# A nanobody against GimC subunit beta, one side chain at a time

The target was archaeal GimC subunit beta: MTEPAELRTELQTLAQELQMAAQQVATVNSQVRELEGSLEALQKQPKDRPVYRQVGPLLLEVEDRDELISELGSSIEKLQQHRRRLEEGEQKLRERYEQVVEQFEGSA

The starting nanobody was: DVQLVESGGGLVQPGGSLRLSCAASGFISNIDSMGWFRQAPGKEREFIGSIDGFLGKTFYAVSEKGRFTISRDNSKNTLYLQMNSLRPEDTAVYYCAALTHGGGGFKMYWGQGTLVTVSS

This is the structural model for those sequences.
């Protein structure tokens, strides 16, 4: 039903969308691992040792460690929700891409 | 729906710099990430890089790392592409793109593009 030229254009568009989506999933995965590692290290830091955070060019001592732990945990949870949305979207784009590939090959 | 409008393109000398802007409007709360692509004459559209809407973290295609910088102003919902050390090979139409989430997956929106010409 759809013309081969239209299918080729759709494939090119979907490939570009997949490229961006896949990269965003990879970026978010890397950040999740980084934050999880930071939280683990923070929880292991002896209570009598200072913790610092970088704010631009400054290195500032963290006043409330328990608050920082809570903030990191919340951030990780929100990031995991974001990751799930990105993964679902990537999967749907991939399914559509494969569907169009099948249509293109069947029209040839 | 999301609308994207690029601006800032033009004629620039080799070695020069240019900053592109992409203003996003409409249902912008659904944007998961934004990015830049370009299409040189006679070539396919090429990915440059992107920024995650939640993290603000950037990713660049390997070939463009170091000369181009992507940033976003959350208060203005505007994406930027700072291009330095421009070369004739960078001549292209530059497109802003946004991946959005909705009731069944991603939808990608594109701007109309802005032309960058690098020539003596």
């Amino acid at each position: 039903m759809t013309e081969p030229a239209e299918l080729r254009t759709e494939l090119q568009t979907l490939a570009q969308e997949l490229q961006m989506a896949a990269q965003q999933v990879a970026t978010v995965n890397s950040q999740v691992r980084e934050l999880e590692g930071s939280l683990e290290a923070l929880q292991k830091q002896p209570k009598d040792r200072p913790v610092y955070r970088q704010v631009g060019p400054l290195l500032l001592e963290v006043e409330d460690r328990d608050e920082l732990i809570s903030e990191l945990g919340s951030s990780i949870e929100k990031l995991q929700q974001h990751r799930r949305r990105l993964e679902e979207g990537e999967q749907k784009l991939r399914e559509r891409y494969e569907q169009v590939v099948e249509q293109f090959e069947g029209s040839a | 729906d999301v609308q994207l409008v690029e601006s800032g393109g033009g004629l620039v000398q080799p070695g020069g710099s240019l900053r592109l802007s992409c203003a996003a409007s409409g249902f912008i709360s659904n944007i998961d990430s934004m990015g830049w692509f370009r299409q040189a004459p006679g070539k396919e559209r090429e990915f440059i890089g992107s920024i995650d809407g939640f993290l603000g973290k950037t990713f660049y295609a390997v070939s463009e790392k170091g000369r181009f910088t992507i940033s976003r102003d959350n208060s203005k919902n505007t994406l930027y592409l700072q291009m330095n050390s421009l070369r004739p090979e960078d001549t292209a139409v530059y497109y802003c793109a946004a991946l959005t989430h909705g009731g069944g997956g991603f939808k990608m929106y594109w701007g109309q593009g802005t032309l960058v010409t690098v020539s003596s």

Every structure and every effect on binding described here was computed, and none was measured.

## CDR1 and the target's Arg85

The first variant carried D32N, with the nanobody numbered sequentially along its chain. In the starting design, our parent for now, Asp32 of CDR1 lay against the target's His82 and Leu86 and formed a salt bridge with its Arg85. The variant was a poorer predicted binder, and it could not be placed on the target with confidence. Asparagine is about the size of aspartate but neutral, so the missing charge was the likely cause.

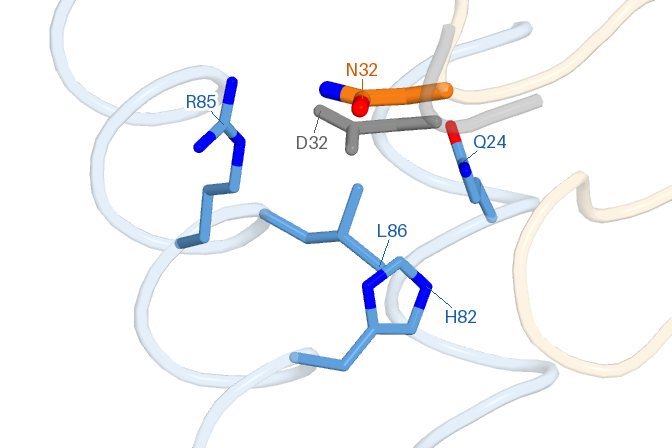
D32N is shown with the old side chain in gray, the new one in orange, and target residues Gln24, His82, Arg85 and Leu86 in blue. Dashes in these pictures mark polar contacts in a single prediction; only those that persist from model to model count as bonds in the text.

D32F exchanged that same aspartate, the partner of target Arg85, for an aromatic ring. This too gave a poorer predicted binder than the parent, with no reliable pose. A ring might suit a neighbouring leucine, but it cannot form a salt bridge, and both replacements pointed to the value of an acid here.

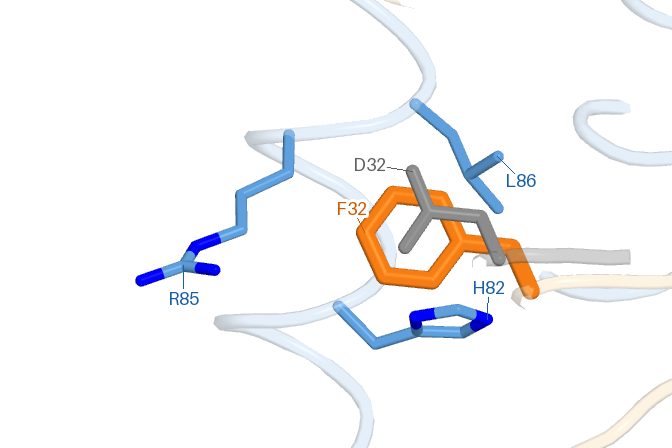
D32F is shown beside the target's His82, Arg85 and Leu86.

## CDR3 and the helix around the target's Gly89

Over in CDR3, F106L replaced a ring that touched the target's Ala21, Leu86, Gly89 and Leu93. Predicted binding was about the same, and the parent stayed. Leucine lost Ala21 but reached the rest of the patch, so a smaller hydrophobic group apparently sufficed in this setting.

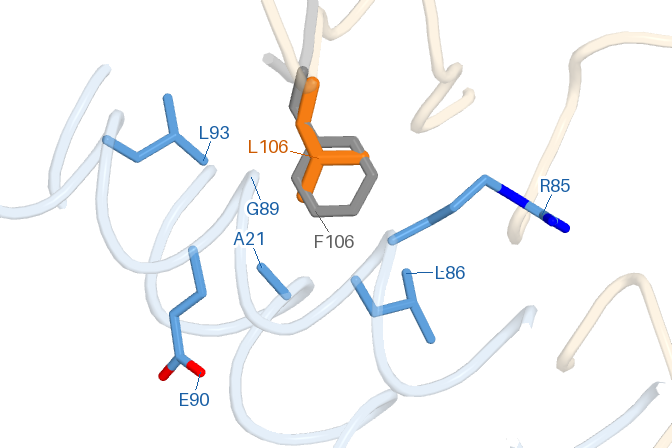
F106L is shown among target residues including Ala21, Leu86, Gly89 and Leu93.

Nearby, G104D put an acid in place of a glycine that only grazed the target's Lys92. The result was a comparable predicted binder, and it was not kept. You might have expected a salt bridge, but the aspartate made no more than glancing contact with the lysine.

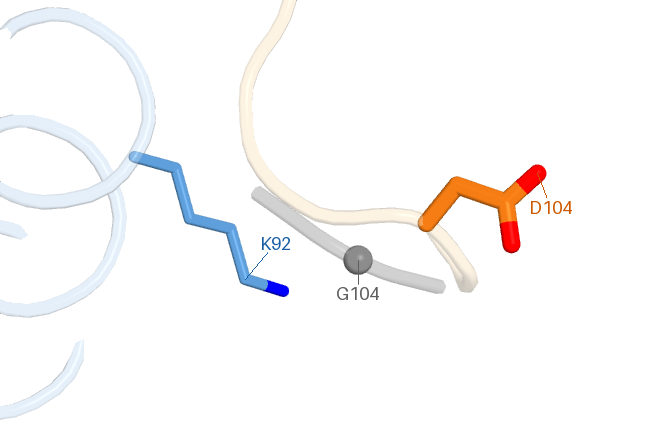
G104D is shown with the target's Lys92.

## Facing the target's Glu17 to Gln24

What about CDR2? F59R substituted arginine for a phenylalanine that rested on the target's Gln23. Out came a poorer predicted binder whose position on the target was uncertain. A flat ring may have covered the glutamine better than a flexible, charged chain could.

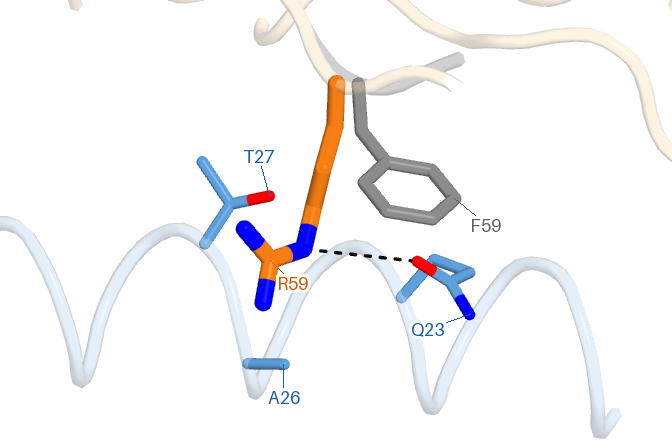
F59R is shown near the target's Gln23, Ala26 and Thr27.

M108R changed a CDR3 methionine that lay across the target's Glu17 and Met20. This variant was a far poorer predicted binder. There was no trustworthy pose to inspect, but the site probably needed nonpolar surface against Met20 more than a positive partner for Glu17.

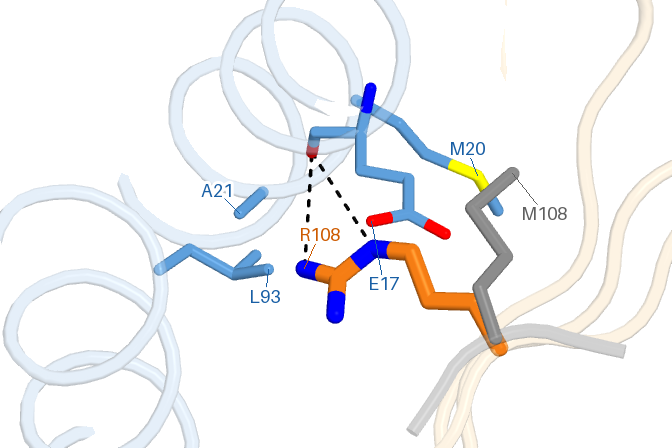
M108R is shown with the target's Glu17, Met20, Ala21 and Leu93.

With G35V, a branched side chain arrived in CDR1, where glycine had just brushed the target's Met20. The replacement made a poorer predicted binder and left the binding geometry unresolved. Glycine, having no side chain, may have been leaving room for that methionine.

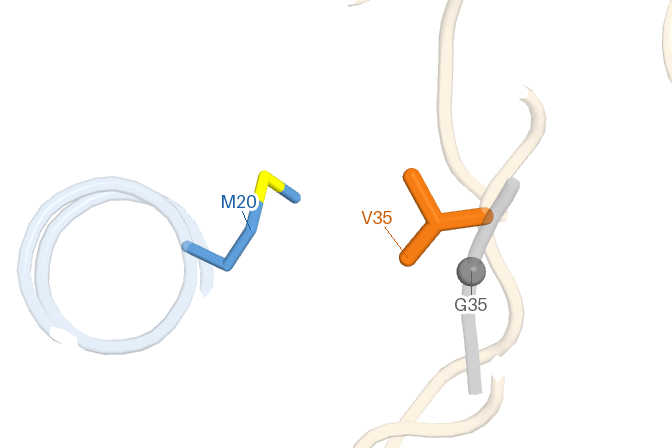
G35V is shown next to the target's Met20.

## CDR2 and the target's His82

The binder's Asp52 made hydrogen bonds to the target's Gln24 and His82, and D52R reversed its charge. That produced a far poorer predicted binder, for which no dependable complex emerged. Arginine was presumably too long, and too different in its hydrogen bonding, to link those residues as a compact acceptor had.

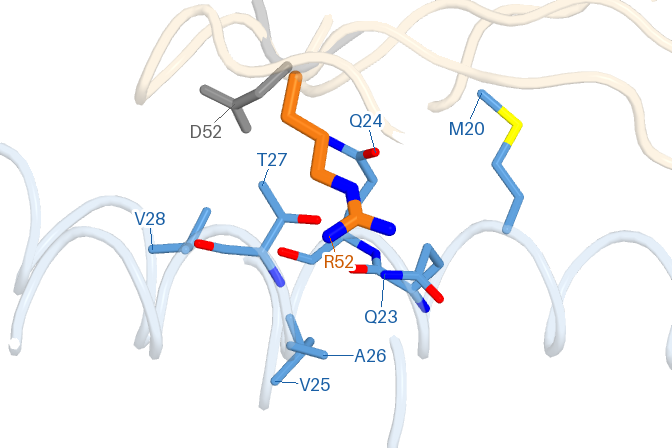
D52R is laid onto the parent's pose, with target residues including Met20, Gln24, Thr27 and Val28.

Further along the loop, F54M replaced a phenylalanine that leaned on the target's Lys78, Leu79 and His82. The variant was a better predicted binder and became the parent. Methionine retained Leu79 and His82 while giving up Lys78, so the contacts alone did not explain the gain. Perhaps a flexible chain settled against the helix more easily than a rigid ring.

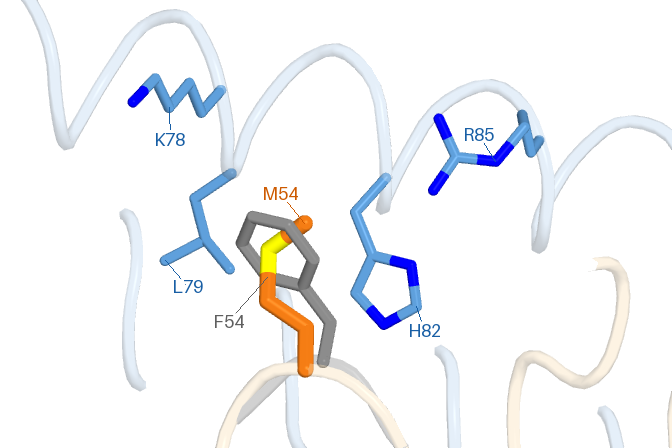
F54M is shown against the target's Lys78, Leu79, His82 and Arg85.

## CDR3 beside the target's Gly89 and Leu93

F106L was then made in the parent carrying Met54, where Phe106 touched the target's Gly89 and Leu93. This time it yielded a poorer predicted binder. Leucine held those contacts and added target Leu86, which offered no obvious reason for the loss. Notice that the same replacement had been neutral earlier: a result need not transfer between parents.

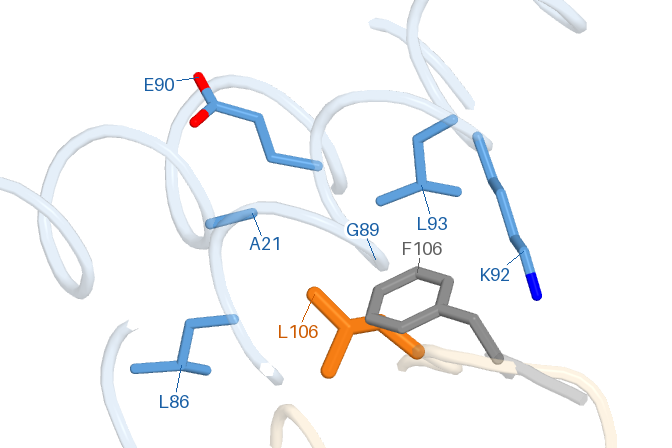
F106L is shown in the Met54 parent, with target residues including Leu86, Gly89 and Leu93.

F106N traded the same ring, and its hold on the target's Gly89 and Leu93, for a small amide. As a predicted binder it was about level with the parent, which remained in place. Asparagine stayed against Gly89 and hydrogen-bonded to the backbone of target Arg85. That polar bond may have made up for the lost contact with Leu93.

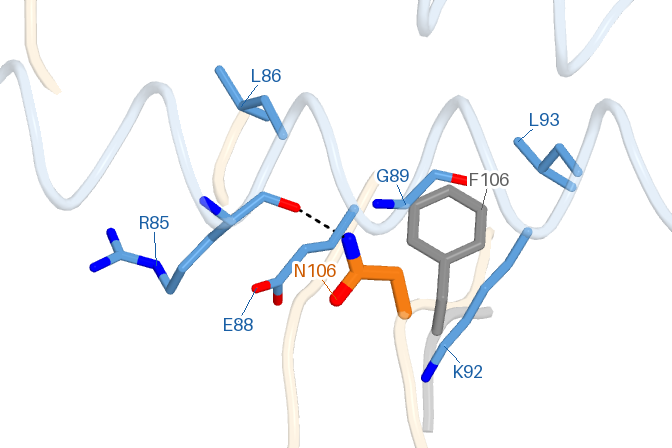
F106N is shown with target residues including Arg85, Gly89 and Leu93.

## Around the target's Met20

G35A added only a methyl group to the binder glycine at the fringe of the target's Met20. The outcome was a poorer predicted binder. Alanine did make fuller contact with Met20, but taken with the valine result, this suggested crowding of a space that was better left open.

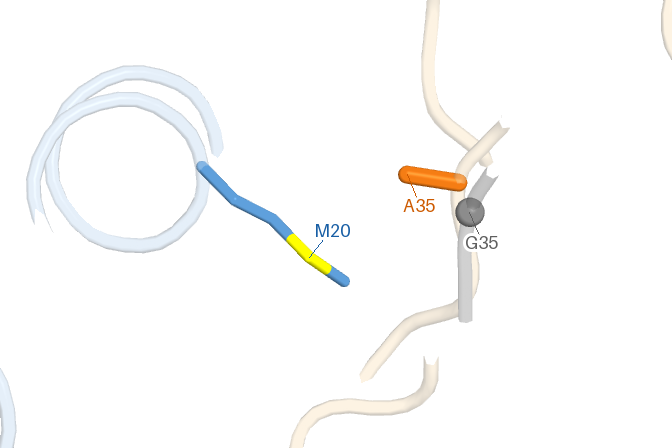
G35A is shown beside the target's Met20.

Next, M108F put an aromatic ring where the binder's methionine met the target's Glu17 and Met20. This was a far better predicted binder, and it became the parent, now carrying F54M+M108F. Phenylalanine touched the same target residues, plausibly with a broader, firmer nonpolar face. Elsewhere, the binder's framework Arg45 gained a hydrogen bond to target Gln16, while its Lys57 lost both its hydrogen bond and its packing with target Gln31.

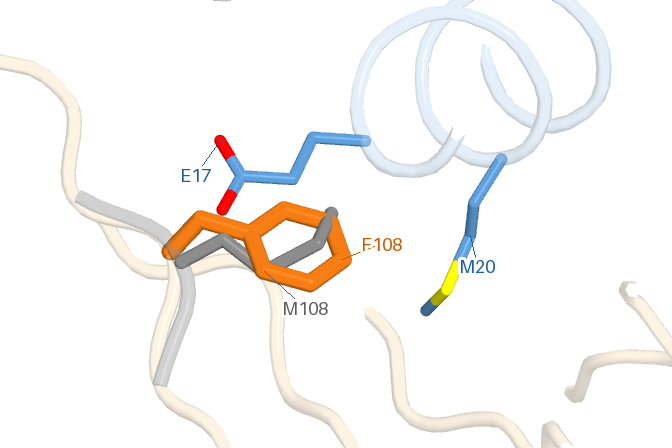
M108F is shown with the target's Glu17 and Met20.

## Between the target's Gln24 and His82

D52Y replaced the CDR2 aspartate that nestled against the target's Gln24 and His82 and hydrogen-bonded to both. Compared with the new parent, it was a far poorer predicted binder. Tyrosine touched the target's Gln24, Thr27, Val28, His82 and Leu86 and still bonded to His82, but the hydrogen bond to Gln24 was gone. Binder Ser33 also lost its packing against Gln24, and binder Arg45 its bond to target Gln16, although CDR3 gained contacts. The bulky ring seemed to disturb a polar arrangement that wider contact could not replace.

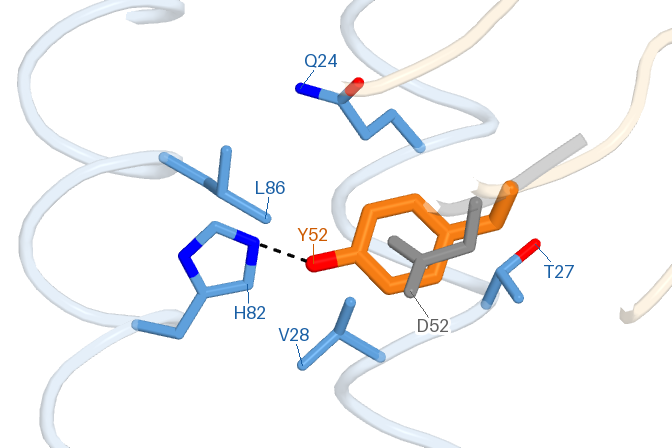
D52Y is shown among the target's Gln24, Thr27, Val28, His82 and Leu86.

D52R was also made in this parent, removing the same aspartate link between the target's Gln24 and His82. Once again the variant was a far poorer predicted binder with no convincing pose. The replacements at 54 and 108 had apparently not eased the need for a short acidic side chain here.

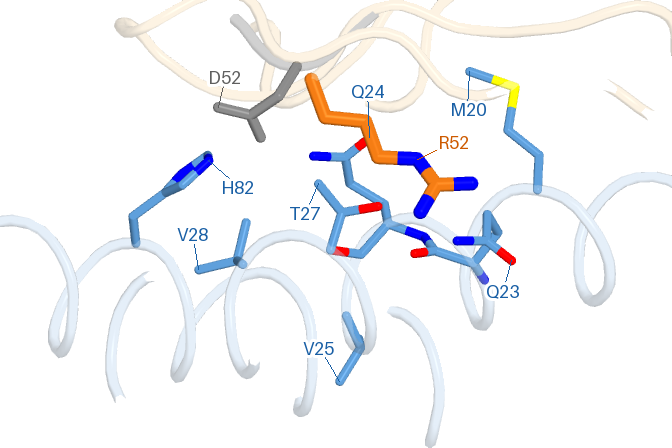
D52R is overlaid on the parent's pose, with target residues including Gln24, Thr27, Val28 and His82.

## CDR3 along the target's Glu17 to Gln24

F108K placed a lysine where the binder's ring covered the target's Glu17 and Met20. A far poorer predicted binder resulted. Lysine did form a salt bridge with Glu17, but it let go of Met20, and the binder's Phe37 shifted from the target's Gln16 and Met20 to Glu17. As with arginine, a positive charge appeared to be a poor trade for nonpolar cover over Met20.

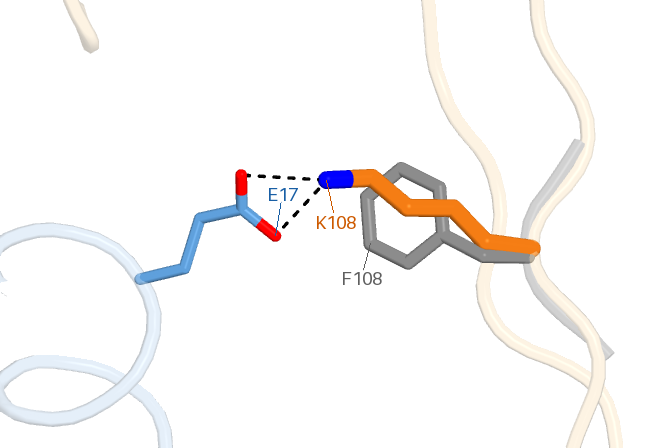
F108K is shown with the target's Glu17, the parent binder being laid onto the variant's pose.

Leu99, also in CDR3, sat against the target's Met20, Ala21 and Gln24, and L99R made it longer and charged. The variant proved a poorer predicted binder. Arginine hydrogen-bonded to Gln24 but gave up the leucine's packing, and among other shifts, the binder's Asp32 lost its salt bridge with target Arg85. A charged group probably fitted badly against this largely nonpolar patch.

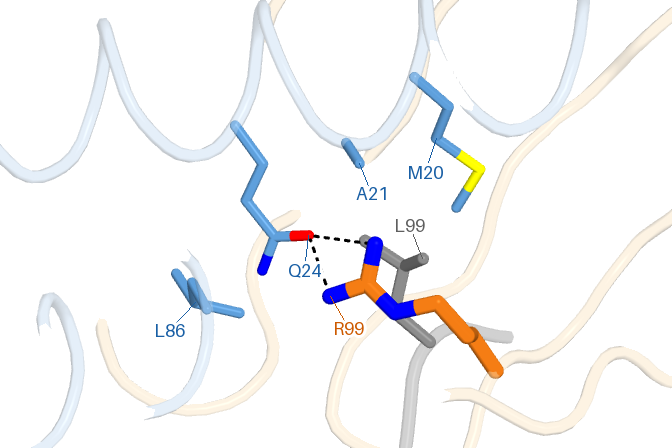
L99R is shown near the target's Met20, Ala21, Gln24 and Leu86.

## CDR2 beside the target's Leu79

M54L exchanged the binder methionine lying on the target's Leu79 and His82 for a branched chain of similar size. The two designs were much alike as predicted binders, and Met54 was retained. Leucine kept His82 and touched target Lys78 in place of Leu79, suggesting that either aliphatic side chain could serve.

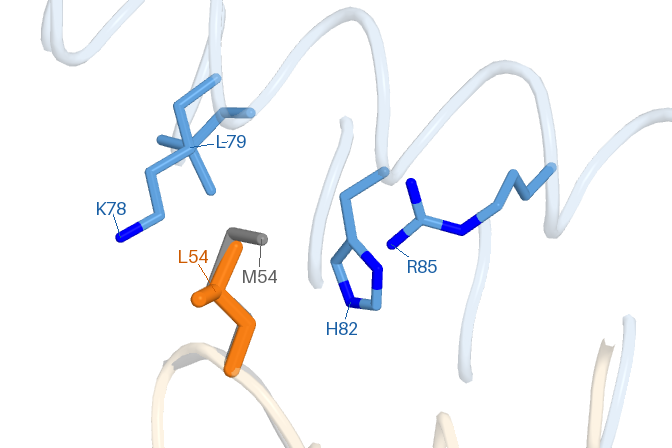
M54L is shown with the target's Lys78, Leu79, His82 and Arg85.

## CDR1 opposite the target's Met20

G35Y introduced a tyrosine at the binder glycine that scarcely reached the target's Met20. It gave a far poorer predicted binder. The ring pressed against Met20 and CDR3 picked up other contacts, but binder Ser33 lost its hydrogen bond to target Gln24, while binder Phe47 and Ser50 came away from target Gln19 and Met20, respectively. Together with alanine and valine, this suggested that the interface had no spare room here.

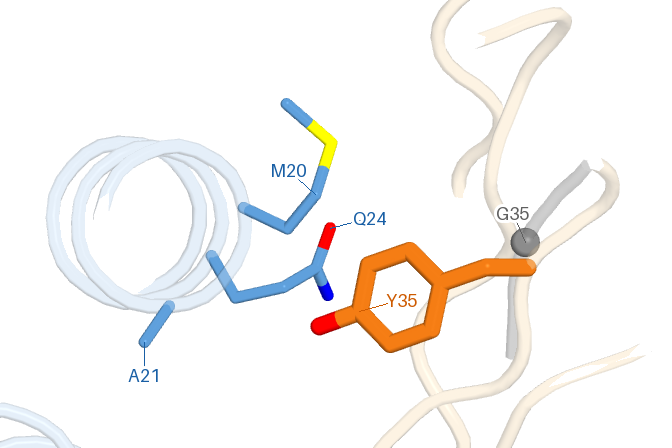
G35Y is shown beside the target's Met20, Ala21 and Gln24.

## The interface as a whole

The best design overall carried F54M+M108F and was a far better predicted binder than the start, with a confidently modelled interface. Its sequence was: DVQLVESGGGLVQPGGSLRLSCAASGFISNIDSMGWFRQAPGKEREFIGSIDGMLGKTFYAVSEKGRFTISRDNSKNTLYLQMNSLRPEDTAVYYCAALTHGGGGFKFYWGQGTLVTVSS

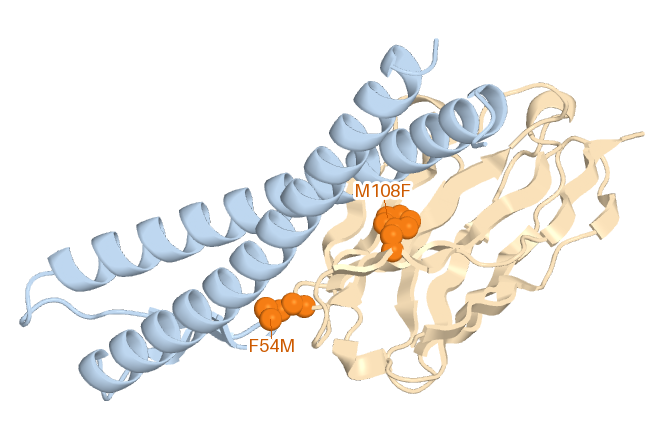
The whole final complex is shown with the target in pale blue, the binder in pale orange and the side chains of F54M+M108F as orange spheres.

So what did this target want from a binder? Above all, the predictions favored nonpolar cover around its Met20, with phenylalanine at binder position 108, leucine at 99 and glycine leaving room at 35. Framework Phe37 and Phe47 also lined that patch, though they were never varied. The predictions likewise favored aspartate at binder position 52, linking the target's Gln24 and His82, and at 32, pairing with its Arg85. Methionine or leucine suited position 54, and phenylalanine did better than arginine at 59. Position 106 was less clear-cut, accepting asparagine but tolerating leucine only in the starting design.

The things to avoid, on these predictions, were positive charges at binder positions 52, 59, 99 and 108, added bulk at 35 or 52, and loss of the acid at 32. A new salt bridge or a wider patch of contact did not help predicted binding when it came at the cost of the fit around the target's Met20 and Gln24.